The target is a Rieske domain-containing protein from Alphaproteobacteria: MSEVWHSVCARDEVQAGAMLPIEIGDMHIAVYNVDDEYFATDNICTHGFALLTDGFLDGDSVECALHGGCFNIRTGKALCEPVDVDLRTFRTRLVDDRVEVCIDGA

The starting binder is an antibody Fv: VH: EVQLQESGAELVRPGTSVKMSCKAAGYSLEYYPHGWVKQRPGHGLEWIGDIYPLYDITNYNEKFKGKATLTADTSSSTAYMQLSSLTSEDSALYYCARPNFKYLGAFEYWGQGTLVTVSA VL: DIVMTQSPASLSASVGETVTITCRASENIDGYLTWYQQKQGKSPQLLVYNADNLAEGVPSRFSGSGSGTQFSLKINSLQPEDFGSYYCQHYDVYYRTFGTGTKLEIK

Folding the sequences together gives this model.
Amino acid sequence: MSEVWHSVCARDEVQAGAMLPIEIGDMHIAVYNVDDEYFATDNICTHGFALLTDGFLDGDSVECALHGGCFNIRTGKALCEPVDVDLRTFRTRLVDDRVEVCIDGA
Amino acid sequence: EVQLQESGAELVRPGTSVKMSCKAAGYSLEYYPHGWVKQRPGHGLEWIGDIYPLYDITNYNEKFKGKATLTADTSSSTAYMQLSSLTSEDSALYYCARPNFKYLGAFEYWGQGTLVTVSA
Amino acid sequence: DIVMTQSPASLSASVGETVTITCRASENIDGYLTWYQQKQGKSPQLLVYNADNLAEGVPSRFSGSGSGTQFSLKINSLQPEDFGSYYCQHYDVYYRTFGTGTKLEIK
């Protein structure tokens, strides 16, 4: 099986408009709640090597604390200078009130 | 525990190349950026570049473009730096380093350094 | 390119004294400044990140301050293990610049 789902948090642990850092082994993942929909990306800014969850989330856009780089959390797309490398994104689902994140052979 | 194990000292001739290694122990190299830093006596510390295998990112200090080449082998969890067209100004101690992300990209973990001596 | 200049280049002080080392950036870097300590014969060690936050395990006698172009590292009540070299670093947009360094020697 190339697809592995990880149960990473209860849905209540990420309030609407909030984000939460998750670690799976050496992988650093951010989980976001936007209007009660859950999204996941890598949690490391591709510019400054800082955690995105230490920044702030405004709608679908997350901004890095270190340099103000920003990304679309749905697509991972870099939105503004200085960022120009897109984030990896991960599929999410809800199972028994827990957020699950899909890690596959990417 | 996180450790960076650098390759041993090198004595090399001017005009040649040298390749040094930095083995990541206790973690997977792929998921972390690694930096390289030069230290010459009397010249302090100079940043050479960073490599981040997960995203295929390699950034160089402009002064070292064409001099240094950073690569990584994720299967062996080892980062490499090659220095080309060596001169006496390349004689230095070379560190590899890795950030802890909670410190906003600052280097928390450092190797012991690889001493390169360029001698005619 | 941003130039980071430290003052003084070297400093002699006695155990128990308080010292201040400064770092000047050639242009505004907000608070994106890091301090490293390097004891003789050892690799650098992280002291301060983001101008004024101590890394875990760093003694409270160290403190960082500043923003914009002027930054300071203060060491209260010097201990024998504090002698060595100190480097500031700016880190921005895939680019790192070390300061010129300050050597702190026992008087």

The site is mostly loop, with residues numbered sequentially along each chain. At its centre, target Ile44 to Leu51 includes the aromatic Phe49, which both antibody chains touch. The heavy chain also reaches target Asp26 to His28 and a patch formed by Asp42 and Val85 to Arg88, while the light chain meets target Leu66 and His67.

All structures and outcomes here come from computer prediction, and none has been measured in an experiment. Each round is compared with the parent, the best design up to that point.

## Round 1

Heavy-chain Asp50 touches target Phe49, Tyr52 touches target Ile44 and Phe49, and Phe101 touches both plus target His28 and Leu51. What do heavy-chain Asp50Tyr, Tyr52Trp and Phe101Asn do together?

Result: The modelled interaction is about the same, and the parent stays. Tyr50 keeps the contact, Trp52 lies along target Ile44 to Thr46, and Asn101 only grazes target His28. Heavy-chain Pro99 and Leu104 now meet target Phe49, perhaps making up for the lost ring.

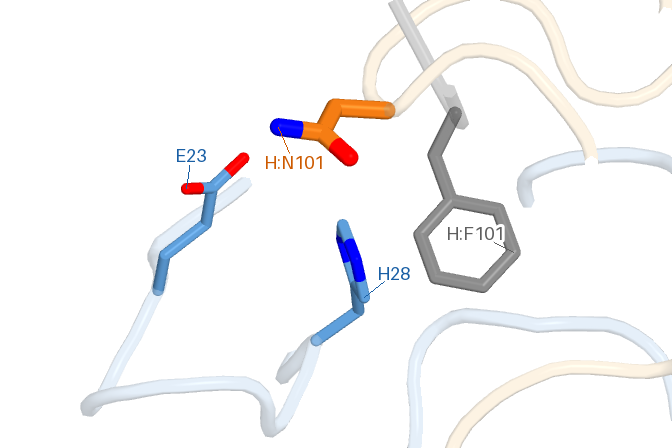
Heavy-chain Phe101Asn near target Glu23 and His28, with the old side chain gray, the new one orange and target residues blue. The close-ups each come from a single predicted structure, whose polar contacts are dashed; the text goes by what most predictions agree on, which may be fewer bonds.

## Round 2

Light-chain Val93 rests against target His47, His67 and Pro82. What comes of Val93Thr, which swaps a methyl for a hydroxyl?

Result: The modelled interaction holds steady, so Val93 stays. Threonine keeps only the target His47 contact, suggesting that the others contribute little.

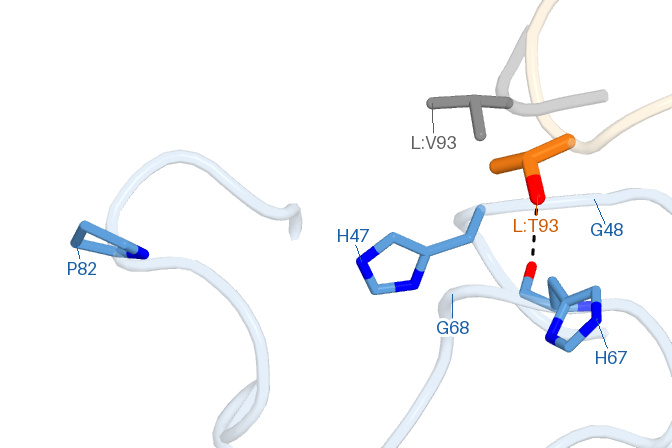
Light-chain Val93Thr with target His47, His67 and Pro82.

## Round 3

Heavy-chain Tyr32, in CDR-H1, lies against target Asp26. How does the larger ring of Tyr32Trp fare?

Result: The modelled interaction gets weaker, and the mutation is dropped. Trp32 touches target His28 instead of Asp26, apparently a poor trade in this pose.

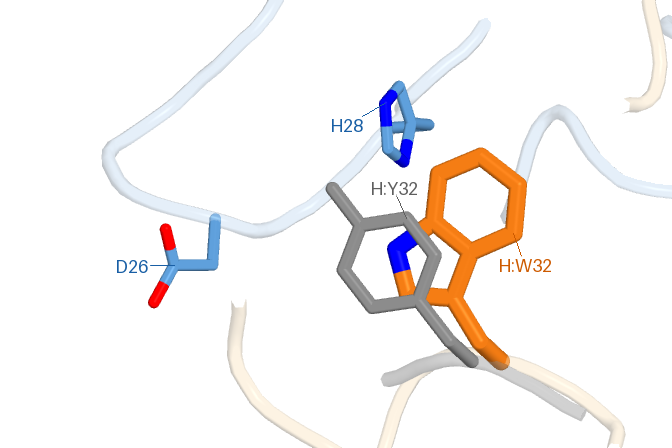
Heavy-chain Tyr32Trp with target Asp26 and His28.

## Round 4

Heavy-chain Tyr55, in CDR-H2, hydrogen-bonds to target Asp42 and nestles against Thr46, Val85, Leu87 and Arg88. Light-chain Asp92 hydrogen-bonds to target His67. What follows from heavy-chain Tyr55Ser with light-chain Asp92Ser?

Result: The modelled interaction becomes much weaker, with no reliable placement of the antibody, and neither mutation is kept. Serine is probably too short to span the tyrosine's patch, though either change could be responsible.

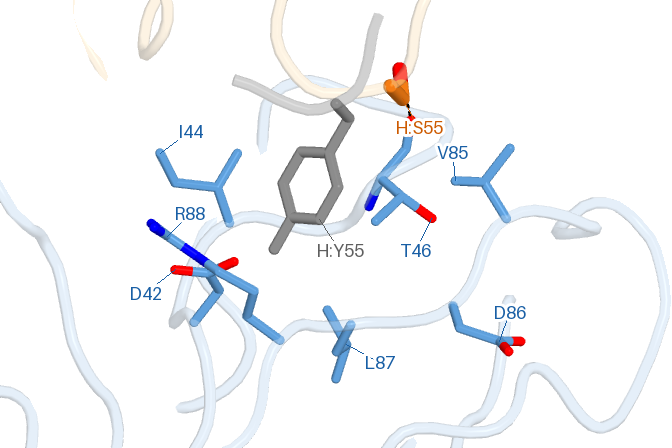
Heavy-chain Tyr55Ser with target Asp42, Thr46, Val85 and Arg88.

## Round 5

What does heavy-chain Tyr55Lys do alone, putting a positive charge where the tyrosine bonds to target Asp42?

Result: It greatly weakens the modelled interaction and leaves the pose uncertain, so Tyr55 stays. Lysine could in principle pair with the aspartate, but it lacks a flat ring to cover target Val85 and Leu87, and target Arg88 may repel it.

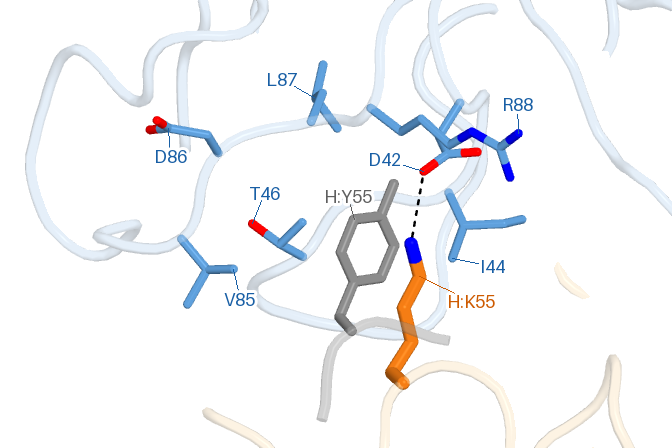
Heavy-chain Tyr55Lys with target Asp42, Val85, Leu87 and Arg88.

## Round 6

The backbone of heavy-chain Ser28 bonds to target Asp26, and heavy-chain Tyr55 fills the patch by target Asp42. Light-chain Tyr94 bonds to the backbone of target Thr46 and His47. What about heavy-chain Ser28Asn and Tyr55Trp with light-chain Tyr94Phe?

Result: The trio gives a weaker modelled interaction and is set aside. Asn28 keeps its bond. Trp55 covers much of the patch but loses the bond to target Asp42 and the contact with Arg88, while Phe94 merely touches target His47. The missing tyrosine hydroxyls are a likely cause.

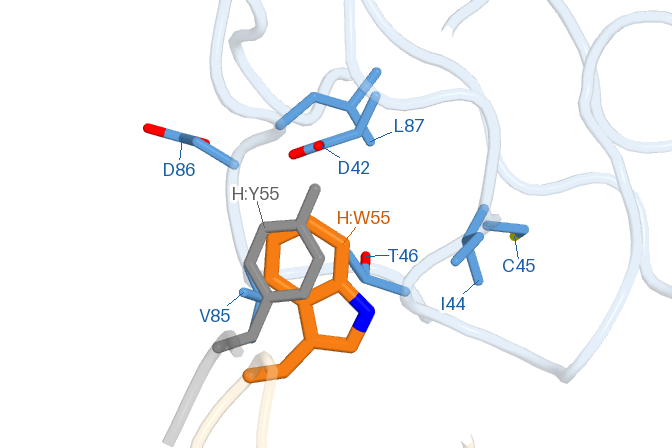
Heavy-chain Tyr55Trp with target Asp42, Thr46, Val85 and Leu87.

## Round 7

Heavy-chain Tyr27 brushes target Asp26, and heavy-chain Leu104 skims the central loop. Light-chain Tyr91 bonds to the backbone of target Gly48 and lies against Phe49 and Leu66. How do heavy-chain Tyr27Leu and Leu104Ile fare with light-chain Tyr91Gly?

Result: The modelled interaction weakens sharply, no dependable pose emerges, and the parent stands. Removing the well-engaged Tyr91 side chain is the likeliest cause, although it is not tested alone.

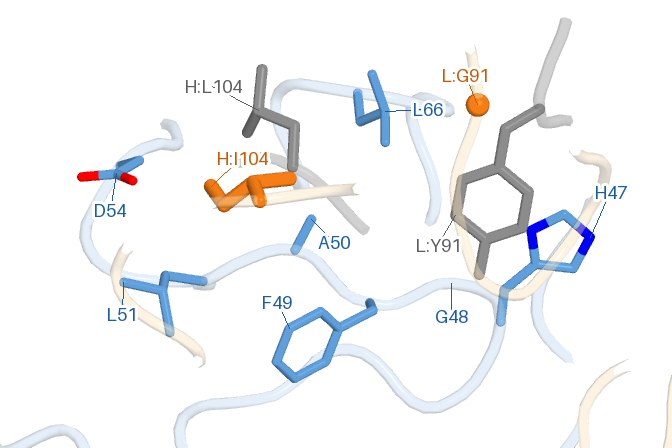
Heavy-chain Leu104Ile and light-chain Tyr91Gly with target Gly48, Phe49 and Leu66.

## Round 8

Heavy-chain Tyr27 has only a glancing contact with target Asp26. What does the acidic Tyr27Glu do?

Result: There is no real change in the modelled interaction, and Tyr27 remains. Glu27 is just as peripheral, probably too loosely placed for the like charges to matter.

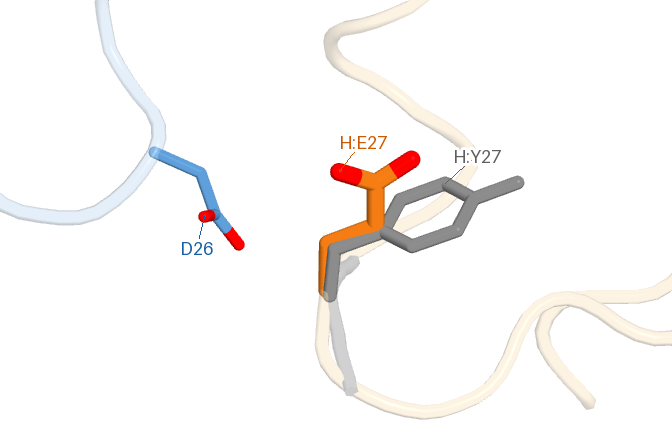
Heavy-chain Tyr27Glu with target Asp26.

## Round 9

Heavy-chain Pro99, in CDR-H3, has no lasting contact with the target. What is the effect of Pro99Ile?

Result: The modelled interaction gets stronger, and this design becomes the parent. Ile99 reaches target Phe49, where a branched hydrocarbon plausibly helps bury the ring. Heavy-chain Phe101 trades target His28 for Ala50, and light-chain Tyr91 moves its bond from the backbone of target Gly48 to that of Phe49.

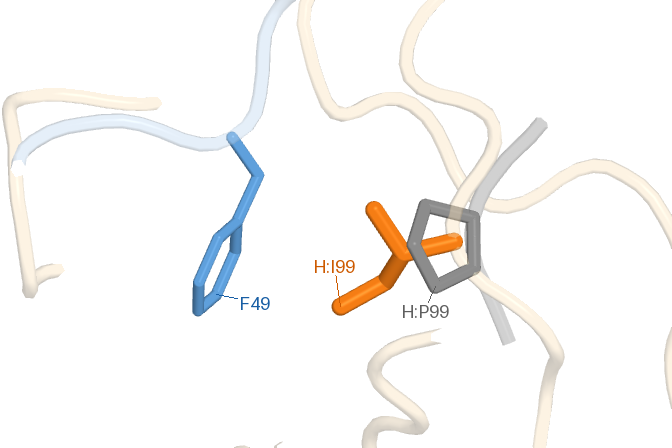
Heavy-chain Pro99Ile with target Phe49.

## Round 10

Heavy-chain Glu108 makes no steady target contact, and light-chain Val93 now touches only target His47. What happens with heavy-chain Glu108Asp plus light-chain Val93Thr?

Result: Together they strengthen the modelled interaction, and both are carried forward. Asp108 stays clear of the target, Thr93 only brushes target His47, Gly48 and His67, and light-chain Tyr91 regains contact with target Gly48. These small shifts do not explain the gain or show which mutation supplies it.

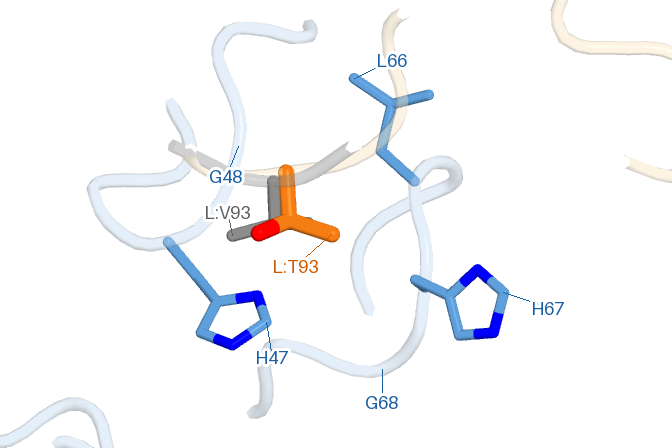
Light-chain Val93Thr with target His47, Gly48 and His67.

## Round 11

Heavy-chain Tyr55 now bonds to the backbone of target Arg88 as well as to Asp42. Light-chain Asp30 grazes target His67, and light-chain Tyr32 touches target Leu66 and His67 and bonds to the Ala65 backbone. What do heavy-chain Tyr55Arg and light-chain Asp30Asn and Tyr32Val bring?

Result: A far weaker modelled interaction, without a trustworthy pose, leaves the parent in place. Arginine may share lysine's difficulty at heavy-chain 55, and valine cannot reproduce the light-chain tyrosine's hydrogen bond.

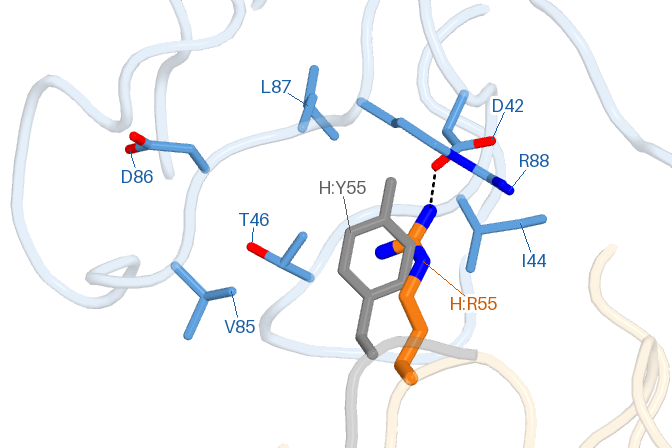
Heavy-chain Tyr55Arg with target Asp42, Val85 and Arg88.

## Round 12

Heavy-chain Leu54 leans on target Arg88, next to heavy-chain Tyr55 and its bond to target Asp42. Light-chain Tyr91 bonds to the target Phe49 backbone. What results from heavy-chain Leu54Asp and Tyr55His with light-chain Tyr91Ile?

Result: The modelled interaction is much weaker and the pose unresolved, so the set is discarded. Any attraction between the new aspartate and target Arg88 seems unable to offset the loss of both tyrosines.

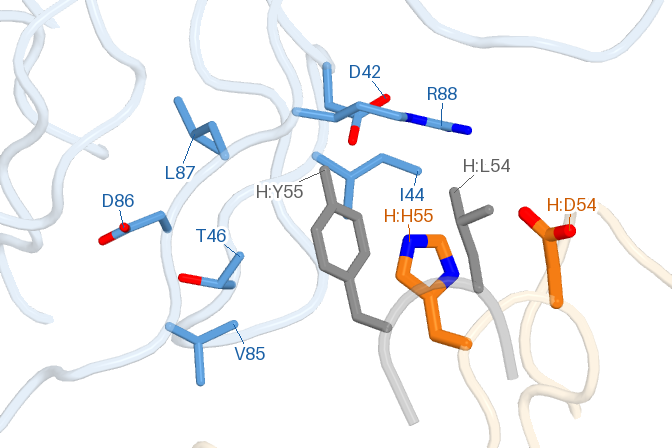
Heavy-chain Tyr55His and Leu54Asp with target Asp42, Leu87 and Arg88.

## Round 13

In this parent, heavy-chain Tyr32 touches target His28, heavy-chain Asp56 has no steady partner, and heavy-chain Ile57 touches target Thr46. How do heavy-chain Tyr32Trp, Asp56Gly and Ile57Ala act together?

Result: The modelled interaction grows stronger, and all three enter the parent. The pose shifts: Trp32 hydrogen-bonds to target Asp26 while touching His28, Ala57 meets target Phe49, and Gly56 stays out of contact. Heavy-chain Tyr31 gains a bond to target His28 and heavy-chain Asn59 one to the target His47 backbone, while heavy-chain Ile99 leaves target Phe49.

Tyr32Trp alone weakened the modelled interaction in round 3. The smaller CDR-H2 residues, or the mutations kept since then, may let the tryptophan settle differently.

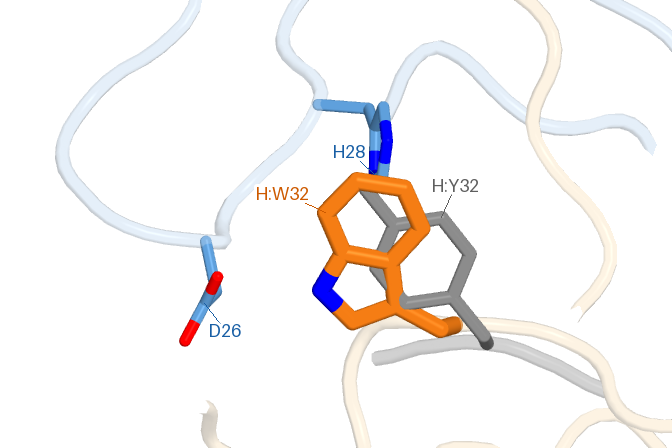
Heavy-chain Tyr32Trp with target Asp26 and His28.

## Round 14

Heavy-chain Ala57 sits against target Phe49. What does the more rigid Ala57Pro do?

Result: The modelled interaction is essentially unchanged, and alanine stays. Pro57 adds a contact with target Thr46 while heavy-chain Leu54 loses target Arg88, so the changes may cancel.

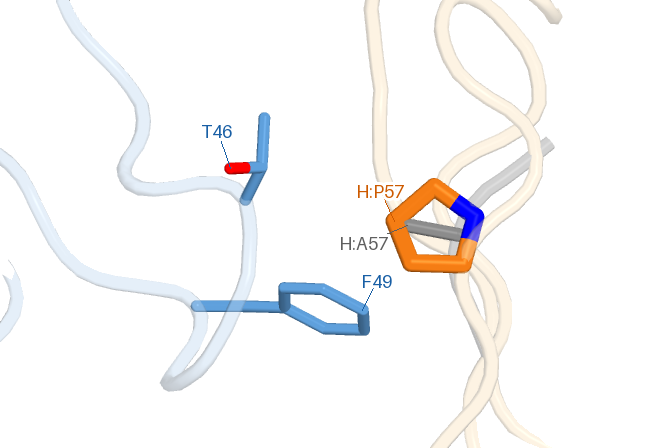
Heavy-chain Ala57Pro with target Thr46 and Phe49.

## Round 15

Heavy-chain Thr58 grazes target Phe49, heavy-chain Asn59 bonds to the target His47 backbone, and light-chain Tyr91 bonds to the target Phe49 backbone. What comes of heavy-chain Thr58Val and Asn59Tyr with light-chain Tyr91Asn?

Result: The modelled interaction gets far weaker, and none is kept. Tyr59 touches target Phe49 without the old bond, while Val58 and Asn91 have no steady contact. Heavy-chain Tyr31 and Trp32 also lose their bonds, suggesting that changes at the centre unsettle the edge.

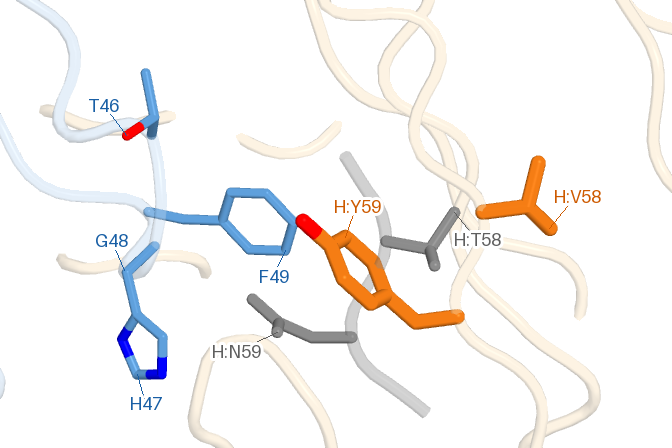
Heavy-chain Asn59Tyr and Thr58Val with target His47 and Phe49.

## Round 16

Heavy-chain Tyr31 covers target Asp26 and Met27 and bonds through its backbone to target His28. Heavy-chain Leu54 touches target Arg88. How do heavy-chain Tyr31Ser and Leu54Val fare?

Result: This pair weakens the modelled interaction, so the parent stays. Ser31 keeps the bond but loses target Met27, while Val54 still reaches target Arg88. Lost packing against the methionine may be the cost.

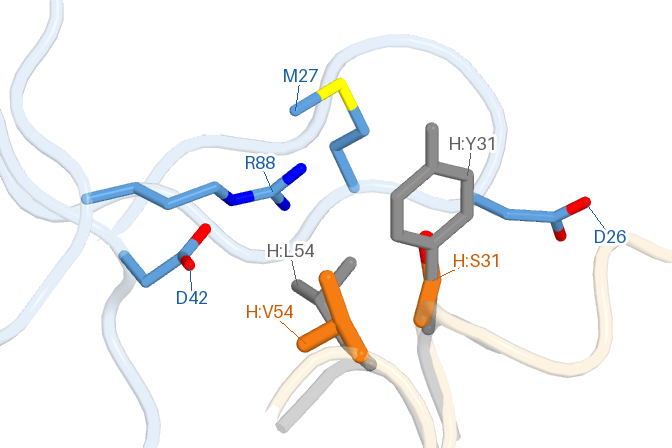
Heavy-chain Tyr31Ser and Leu54Val with target Asp26, Met27 and Arg88.

## Round 17

Heavy-chain Tyr52 lies on target Ile44 and Phe49, heavy-chain Tyr55 bonds to target Asp42 and the Arg88 backbone, and light-chain Tyr32 touches target Leu66. What do heavy-chain Tyr52Phe and Tyr55Ile do with light-chain Tyr32Phe?

Result: The modelled interaction is much weaker, and the parent is retained. Both phenylalanines keep their contacts, but Ile55 reaches only target Thr46 and Val85, making it the main suspect. The pose shifts, and heavy-chain Tyr31 and Trp32 lose their bonds.

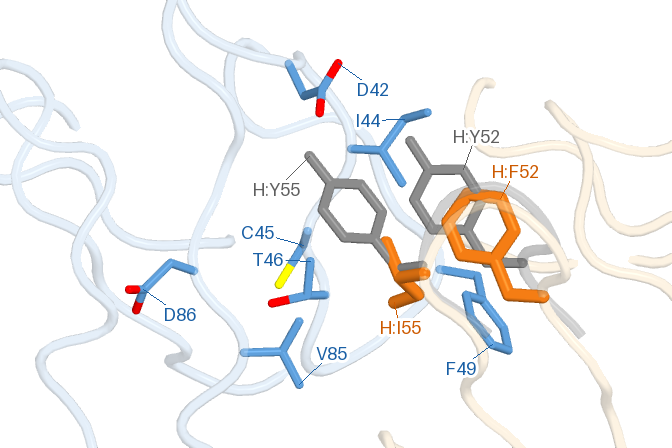
Heavy-chain Tyr55Ile and Tyr52Phe with target Asp42, Thr46, Phe49 and Val85.

## The final design

The best design is the one from round 13: VH: EVQLQESGAELVRPGTSVKMSCKAAGYSLEYWPHGWVKQRPGHGLEWIGDIYPLYGATNYNEKFKGKATLTADTSSSTAYMQLSSLTSEDSALYYCARINFKYLGAFDYWGQGTLVTVSA VL: DIVMTQSPASLSASVGETVTITCRASENIDGYLTWYQQKQGKSPQLLVYNADNLAEGVPSRFSGSGSGTQFSLKINSLQPEDFGSYYCQHYDTYYRTFGTGTKLEIK

It carries heavy-chain Tyr32Trp, Asp56Gly, Ile57Ala, Pro99Ile and Glu108Asp, plus light-chain Val93Thr. Its modelled interaction is far stronger than the starting design's, and its interface is confidently predicted.

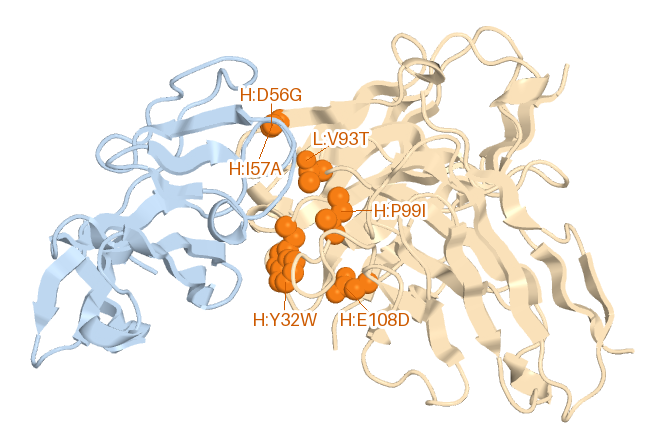
The final complex, with the target pale blue, the binder pale orange and the mutated side chains as orange spheres.

## What this target wants

The predictions favor tyrosine at heavy-chain 55, where a ring covers target Thr46, Val85 and Leu87 and a hydroxyl reaches target Asp42. Every design replacing it has a weaker modelled interaction, though only lysine is tried alone.

Around target Phe49, they favor nonpolar packing from heavy-chain Pro33, Tyr52, Ala57 and Phe101, with some latitude in the exact side chains. Isoleucine at heavy-chain 99 helps when introduced, although its contact does not persist. The target's central loop also offers backbone hydrogen bonds, taken up by heavy-chain Asn59 and light-chain Tyr91 and Thr93.

At target Asp26 to His28, the predictions lean toward aromatic side chains at heavy-chain 31 and 32, with tryptophan at 32 favored only alongside other mutations.

They argue against small, positively charged or purely aliphatic residues at heavy-chain 55, and against giving up tyrosine hydrogen bonds at light-chain 91 and 94, although the light-chain evidence comes entirely from combined mutations.